# Designing a minibinder against a DUF1971 domain-containing protein

The site on this DUF1971 domain-containing protein from Endozoicomonas mixed aromatic rings, prolines and leucine with several lysines. A binder therefore faced the problem of covering greasy surface while accommodating the positive charges beside it. All structures and binding effects described here were computational predictions, with no experimental measurements behind them.

Target sequence: MNSLPDHVMAYKKTPVFTQGSMPPGLLKTHKTKQGVWGVLSVLEGSVVFCPEQEDAKKIKLSAGDQWVIQPDQEHHLELDGLVSCYVEFYK

Starting binder sequence: MTDREAEEMVRILRRLYPEWLREEFGPDWERKVERIKRFLRRRYRKAARAGYYEYKGEESAAAFLFPDEFSFKKQ

Predicted structure:
């Protein structure tokens, strides 16, 4: 199930990123630290969430979509044209 | 992290994330560049010990924005 646990609370947001301001490190393999959840929210356009597990399927997220990033889950983002998005962190 | 790398990262952050600089160092952050460079070098050293992170210019910016949230794989 792709949802936040009931007990975590939001504590930080990224700036809104666009295709031009996306930190390049997020386009390469990274993960949230243990105990840190993220919620990726797409405001405009689209972006692809790519888990690093060999058989994992890529997930395209469009305006209005959200995706829960689990702690310690290795992934990267792929740009797919225009995007405005941000991550909110919970712990 | 070298002095040149810290100077480069300040330029990158000014260009891409000026609001983060203002929030972190205050509205007069441009008068504090040498202090900001020392802060970046200390933070970078701490993050690198945890993950053997190498400075890679613009790619490294996220490590300074979200040091407590993200771990980046060594490349």
């Amino acid at each position: 199930m792709n949802s936040l646990p009931d007990h975590v609370m939001a504590y930080k947001k990224t700036p809104v990123f666009t295709q031009g301001s996306m930190p390049p490190g997020l386009l390469k393999t990274h993960k949230t630290k243990q105990g840190v959840w993220g919620v990726l929210s797409v405001l405009e356009g689209s972006v692809v969430f790519c888990p690093e597990q060999e058989d994992a399927k890529k997930i395209k997220l469009s305006a209005g979509d959200q995706w829960v990033i689990q702690p310690d889950q290795e992934h990267h983002l792929e740009l797919d044209g225009l995007v405005s998005c941000y991550v909110e962190f919970y712990k | 992290m070298t002095d040149r790398e810290a100077e480069e990262m300040v330029r990158i952050l000014r260009r891409l994330y000026p609001e983060w600089l203002r929030e972190e160092f205050g509205p007069d952050w441009e008068r504090k560049v040498e202090r900001i460079k020392r802060f970046l070098r200390r933070r970078y050293r701490k993050a690198a010990r945890a993950g053997y992170y190498e400075y890679k210019g613009e790619e490294s910016a996220a490590a300074f924005l979200f040091p407590d949230e993200f771990s980046f794989k060594k490349q």

The 75-residue binder initially met the target mainly through helix 4, the following loop and a short strand. A script chose the substitutions, and each step was compared with the baseline, the best design up to that point.

## Step 1: E69->V

Binder loop residue E69 hydrogen-bonded to target Y11, formed a salt bridge with K12, and lay against both as well as V36 and F89. Its backbone also paired with target K33. With valine there, predicted affinity fell. No reliable pose emerged, plausibly because valine could make neither polar side-chain interaction.

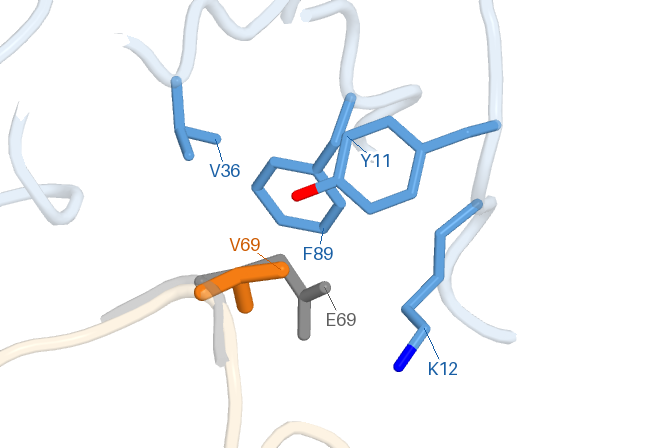
E69->V beside target Y11, K12, V36 and F89, with the old side chain gray, the new one orange and target residues blue. The close-ups each come from a single predicted structure, whose polar contacts are dashed; the discussion ignores those that don't recur across predictions.

## Step 2: P67->S

P67, in the same binder loop, made a backbone hydrogen bond to target K33. The serine variant scored level with the baseline and was not kept. That bond survived, suggesting that it did not require proline. Elsewhere, binder W20 met target P15, while binder R43 came near the like-charged target K12.

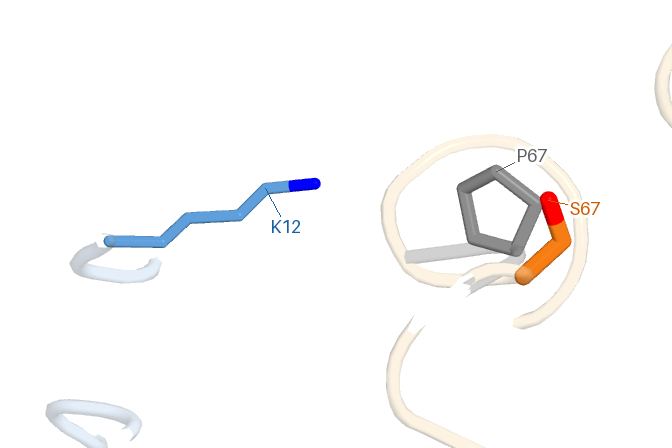
P67->S, shown with target K12.

## Step 3: D68->V

Binder loop residue D68 only grazed target K33 and V36. Replacing it with valine made the design less likely to bind, by the model, and left its placement uncertain. Such sparse contacts did not explain the loss, though aspartate may have supported the loop's shape.

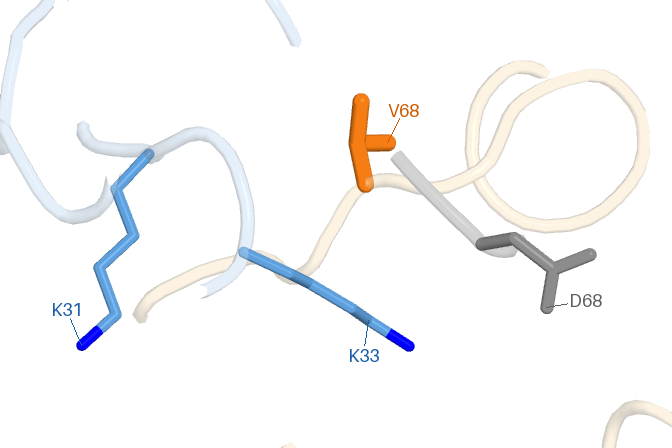
D68->V overlaid on the earlier pose, near target K31 and K33.

## Step 4: E58->D/L65->A/E69->G

In binder helix 4, E58 rested on target P24 and the L65 backbone hydrogen-bonded to target K12. Their substitutions came with glycine in place of E69, the partner of target Y11 and K12. The modelled interaction got weaker, with no dependable pose. Losing the glutamate could have sufficed, given step 1, but the individual effects were not separable.

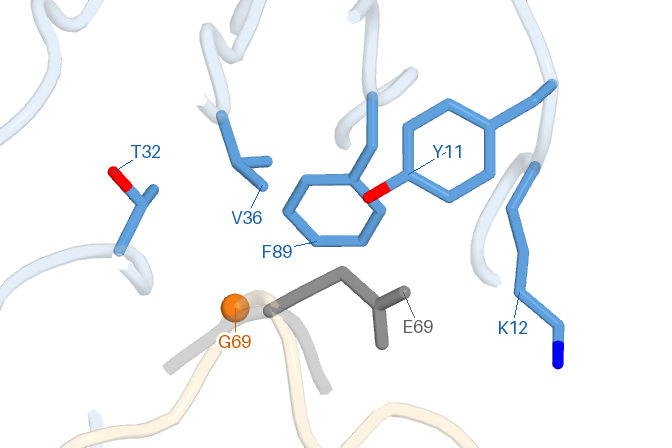
E69->G with target Y11, K12, T32, V36 and F89.

## Step 5: S71->Y

S71, on the binder's strand, lay against target K31 and paired with it backbone to backbone. Tyrosine left predicted affinity about the same and was not adopted. It preserved those contacts and reached target K33, while binder F70 gained contact with K31 and W20 with target P15. The backbone pairing probably mattered more than the side chain.

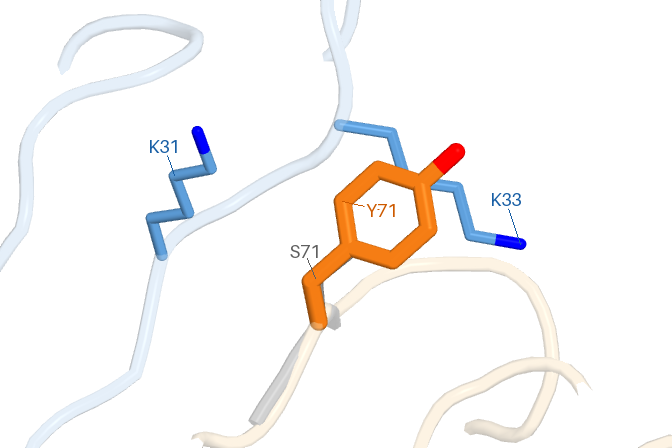
S71->Y alongside target K31 and K33.

## Step 6: E69->S

Serine put a short hydroxyl in place of the binder carboxylate that engaged target Y11 and K12. This variant scored below the baseline and could not be placed with confidence. Polarity alone seemed insufficient without glutamate's reach and charge.

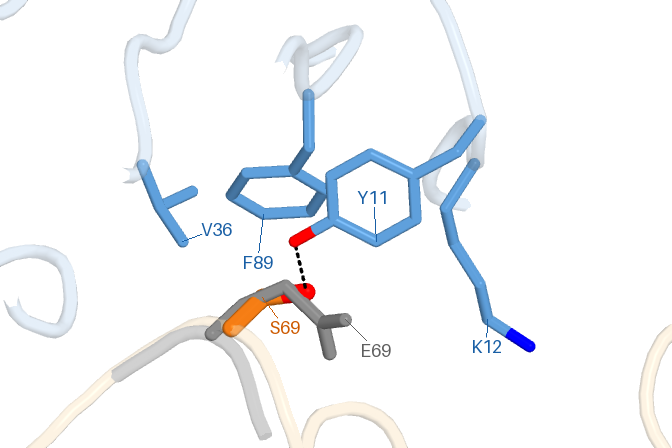
E69->S with target Y11, K12, V36 and F89.

## Step 7: E69->K

Lysine reversed the charge of binder E69, the salt-bridge partner of target K12. The substitution was expected to reduce affinity. No trustworthy pose was found, consistent with an attraction to K12 turning into repulsion.

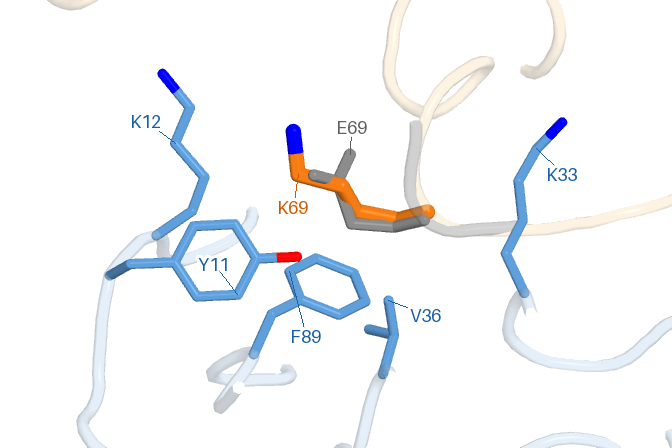
E69->K among target Y11, K12, K33, V36 and F89.

## Step 8: F70->D

F70, on the binder's strand, nestled against target L26, H30, T32 and F89. When it became aspartate, predicted affinity fell sharply and the pose was unresolved. A small charged group was probably a poor replacement for a ring on this largely nonpolar patch, where shedding its water would be costly.

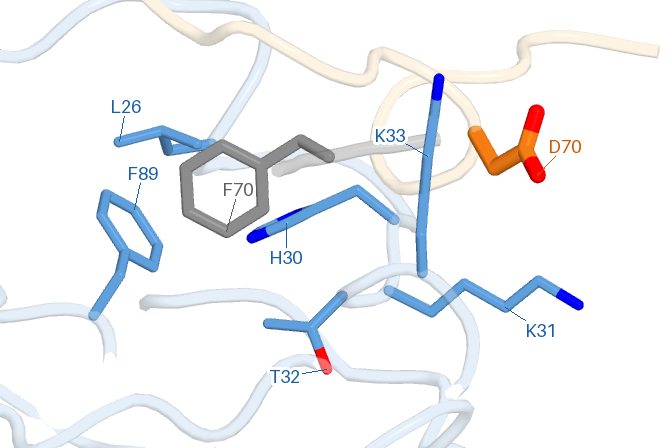
F70->D overlaid on the earlier pose, with target L26, H30, K31, T32, K33 and F89.

## Step 9: A62->V

A62, in binder helix 4, touched target P23. With valine, the modelled interaction was essentially unchanged, so the baseline stood. V62 reached target L26 as well as P23, while binder F66 exchanged contact with target F17 for K12. The extra bulk apparently redistributed packing without improving it.

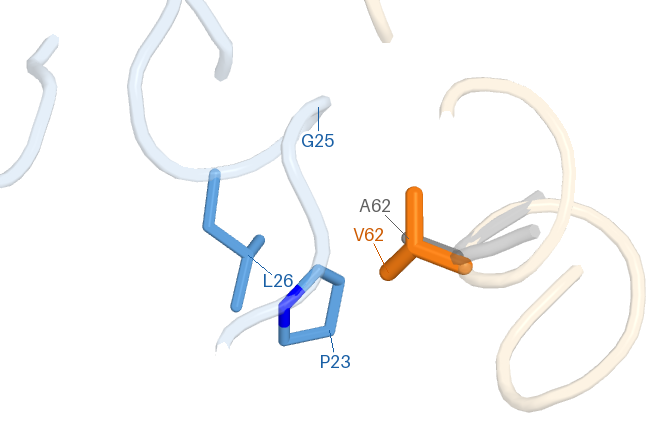
A62->V beside target P23, G25 and L26.

## Step 10: A62->L

Leucine put a still larger side chain where binder A62 met target P23. The design was about as likely to bind, by the model, and alanine stayed. L62 covered target P23, G25 and L26, and binder F66 again traded F17 for K12. However, binder L65 lost its hydrogen bond to target K12, and binder F72 left target L26. Gains and losses may have cancelled.

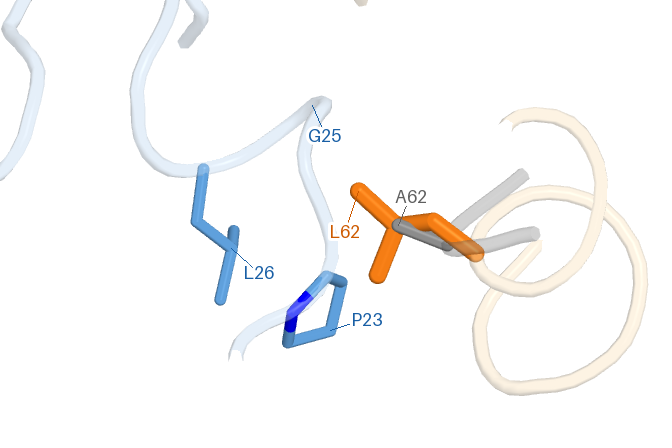
A62->L beside target P23, G25 and L26.

## Step 11: E69->R

Arginine offered a long, positive hydrogen-bond donor in place of the binder glutamate facing target Y11 and K12. The modelled interaction weakened, and no convincing pose remained. As with lysine, length evidently could not compensate for the reversed charge.

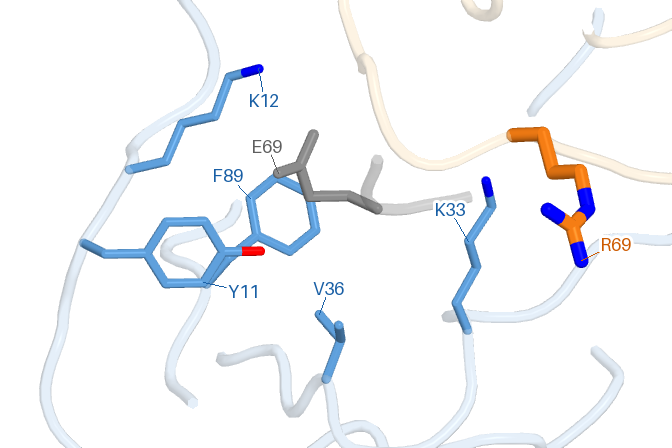
E69->R overlaid on the earlier pose, with target Y11, K12, K33, V36 and F89.

## Step 12: Y17->H/F72->M/K73->F

Binder loop residue Y17 touched target F17 and hydrogen-bonded to the S21 backbone. The strand's F72 covered target G25, L26 and H30. Binder K73 lay against target T29, paired with its backbone and formed a salt bridge with target E74. Together, the substitutions scored below the baseline and gave no reliable pose. Altered ring packing or the missing charge could have contributed, but none was tested alone.

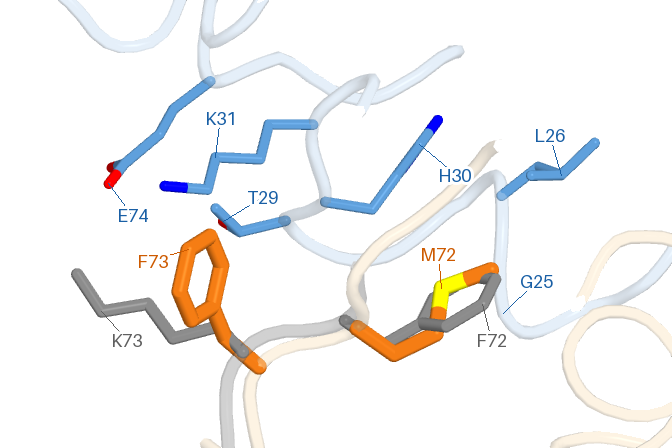
F72->M/K73->F with target G25, L26, T29, H30, K31 and E74.

## Step 13: E69->M

Methionine roughly matched the length of binder E69, which lay along target Y11, K12, V36 and F89, but carried no charge. Predicted affinity dropped, and the binder's position was uncertain. Nonpolar packing alone apparently could not stand in for the carboxylate.

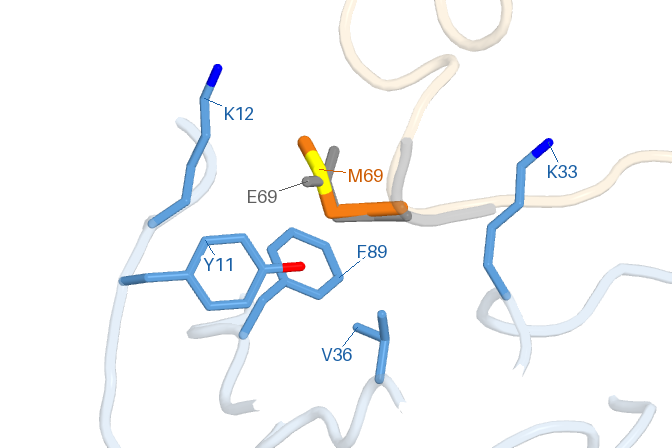
E69->M among target Y11, K12, K33, V36 and F89.

## Step 14: E69->W

Tryptophan brought a bulky ring system to the spot where binder E69 met target Y11 and K12. The variant was far less likely to bind, by the model, and lacked a credible pose. Crowding may have compounded the loss of the salt bridge.

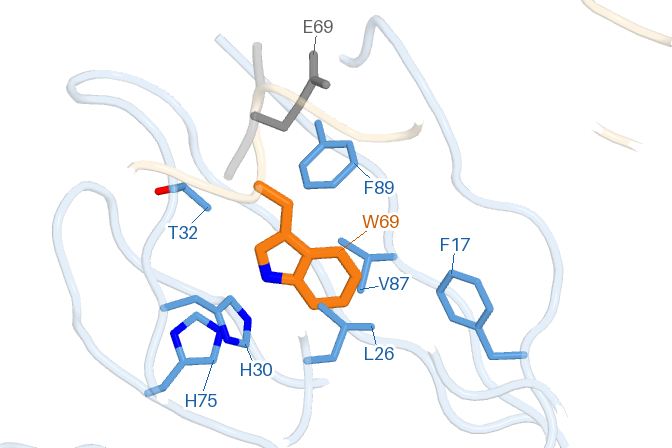
E69->W, drawn with target F17, L26, H30, T32, H75, V87 and F89.

## Step 15: A61->L

A61, in binder helix 4, had no consistent contact with the target. With leucine, predicted affinity rose, and this design became the baseline. L61 reached target P23, probably helping by covering more of its nonpolar ring. Binder W20 also met target P15 and binder F66 met K12, although binder E59 slipped off target P24 and R43 approached the like-charged K12.

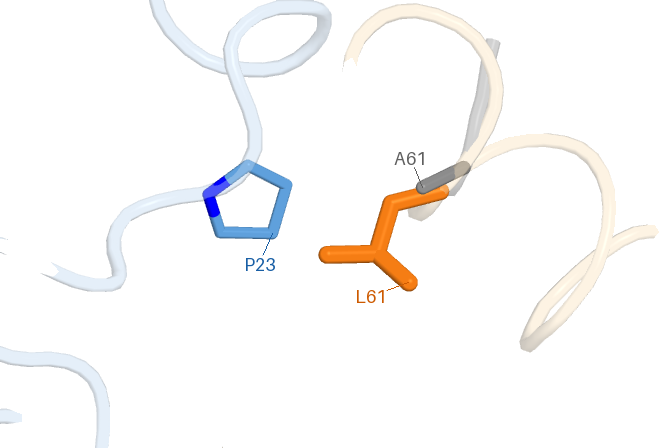
A61->L next to target P23.

## Step 16: E59->Q/F64->V/F70->Y

In binder helix 4, E59 formed a salt bridge with target K28, while F64 made no persistent target contact. The strand's F70 sat against target L26, H30, T32 and F89. The combination scored far above the baseline and replaced it, with L61 retained.

Q59 hydrogen-bonded to target K28 and touched P24, which binder E58 also contacted. V64 still had no steady partner, and Y70 kept the phenylalanine's contacts. These modest changes did not readily explain so large a gain, and no single substitution could be credited.

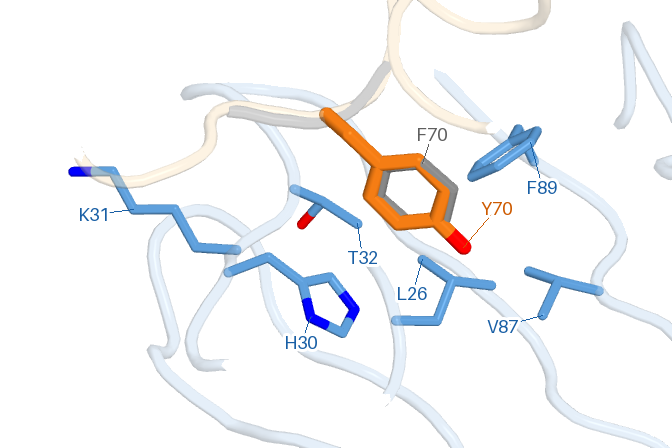
F70->Y with target L26, H30, K31, T32, V87 and F89.

## Step 17: R43->Q

R43, in binder helix 3, lay near target K12 in the baseline, and both were positively charged. Glutamine was expected to enhance affinity and was kept. Q43 made no lasting target contact, so the benefit most likely came from relieving repulsion.

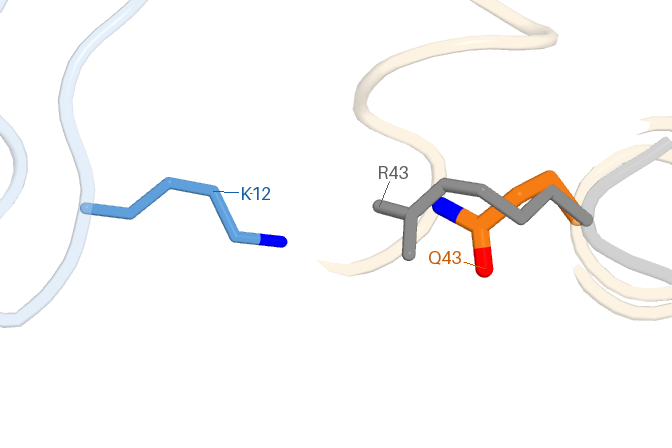
R43->Q, shown with target K12.

## The resulting design

The best design carried R43->Q/E59->Q/A61->L/F64->V/F70->Y. It scored far above the start, and its interface was predicted with confidence.

Final binder sequence: MTDREAEEMVRILRRLYPEWLREEFGPDWERKVERIKRFLRRQYRKAARAGYYEYKGEQSLAAVLFPDEYSFKKQ

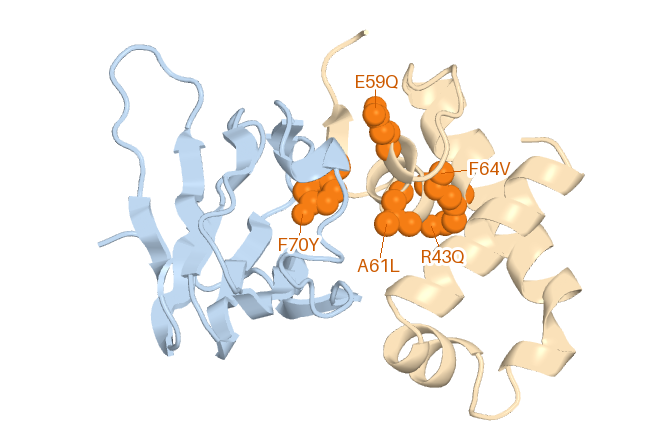
The final complex, with the target pale blue, the binder pale orange and side chains that differ from the start as orange spheres.

## What this target wanted from a binder

The predictions favored glutamate at binder position 69, engaging target Y11 and K12. Every replacement tried scored lower, whether small, hydrophobic or positive. They also favored keeping aspartate at 68 and avoiding a positive charge near target K12, as at binder position 43.

At binder position 70, the predictions favored an aromatic ring against target L26, H30, T32 and F89, and strongly disfavored aspartate. Further rings lined the final interface: binder F66 on target T14, P15 and F89, F72 on G25, L26 and H30, and Y17 and W20 on P15. Their individual contributions were not isolated.

Leucine at binder position 61 was favored over alanine beside target P23, whereas extra bulk at 62 brought no predicted gain. Binder positions 67 and 71 bonded through their backbones and tolerated the side chains tried. Q59, which hydrogen-bonded to target K28, was supported only as a set with V64 and Y70.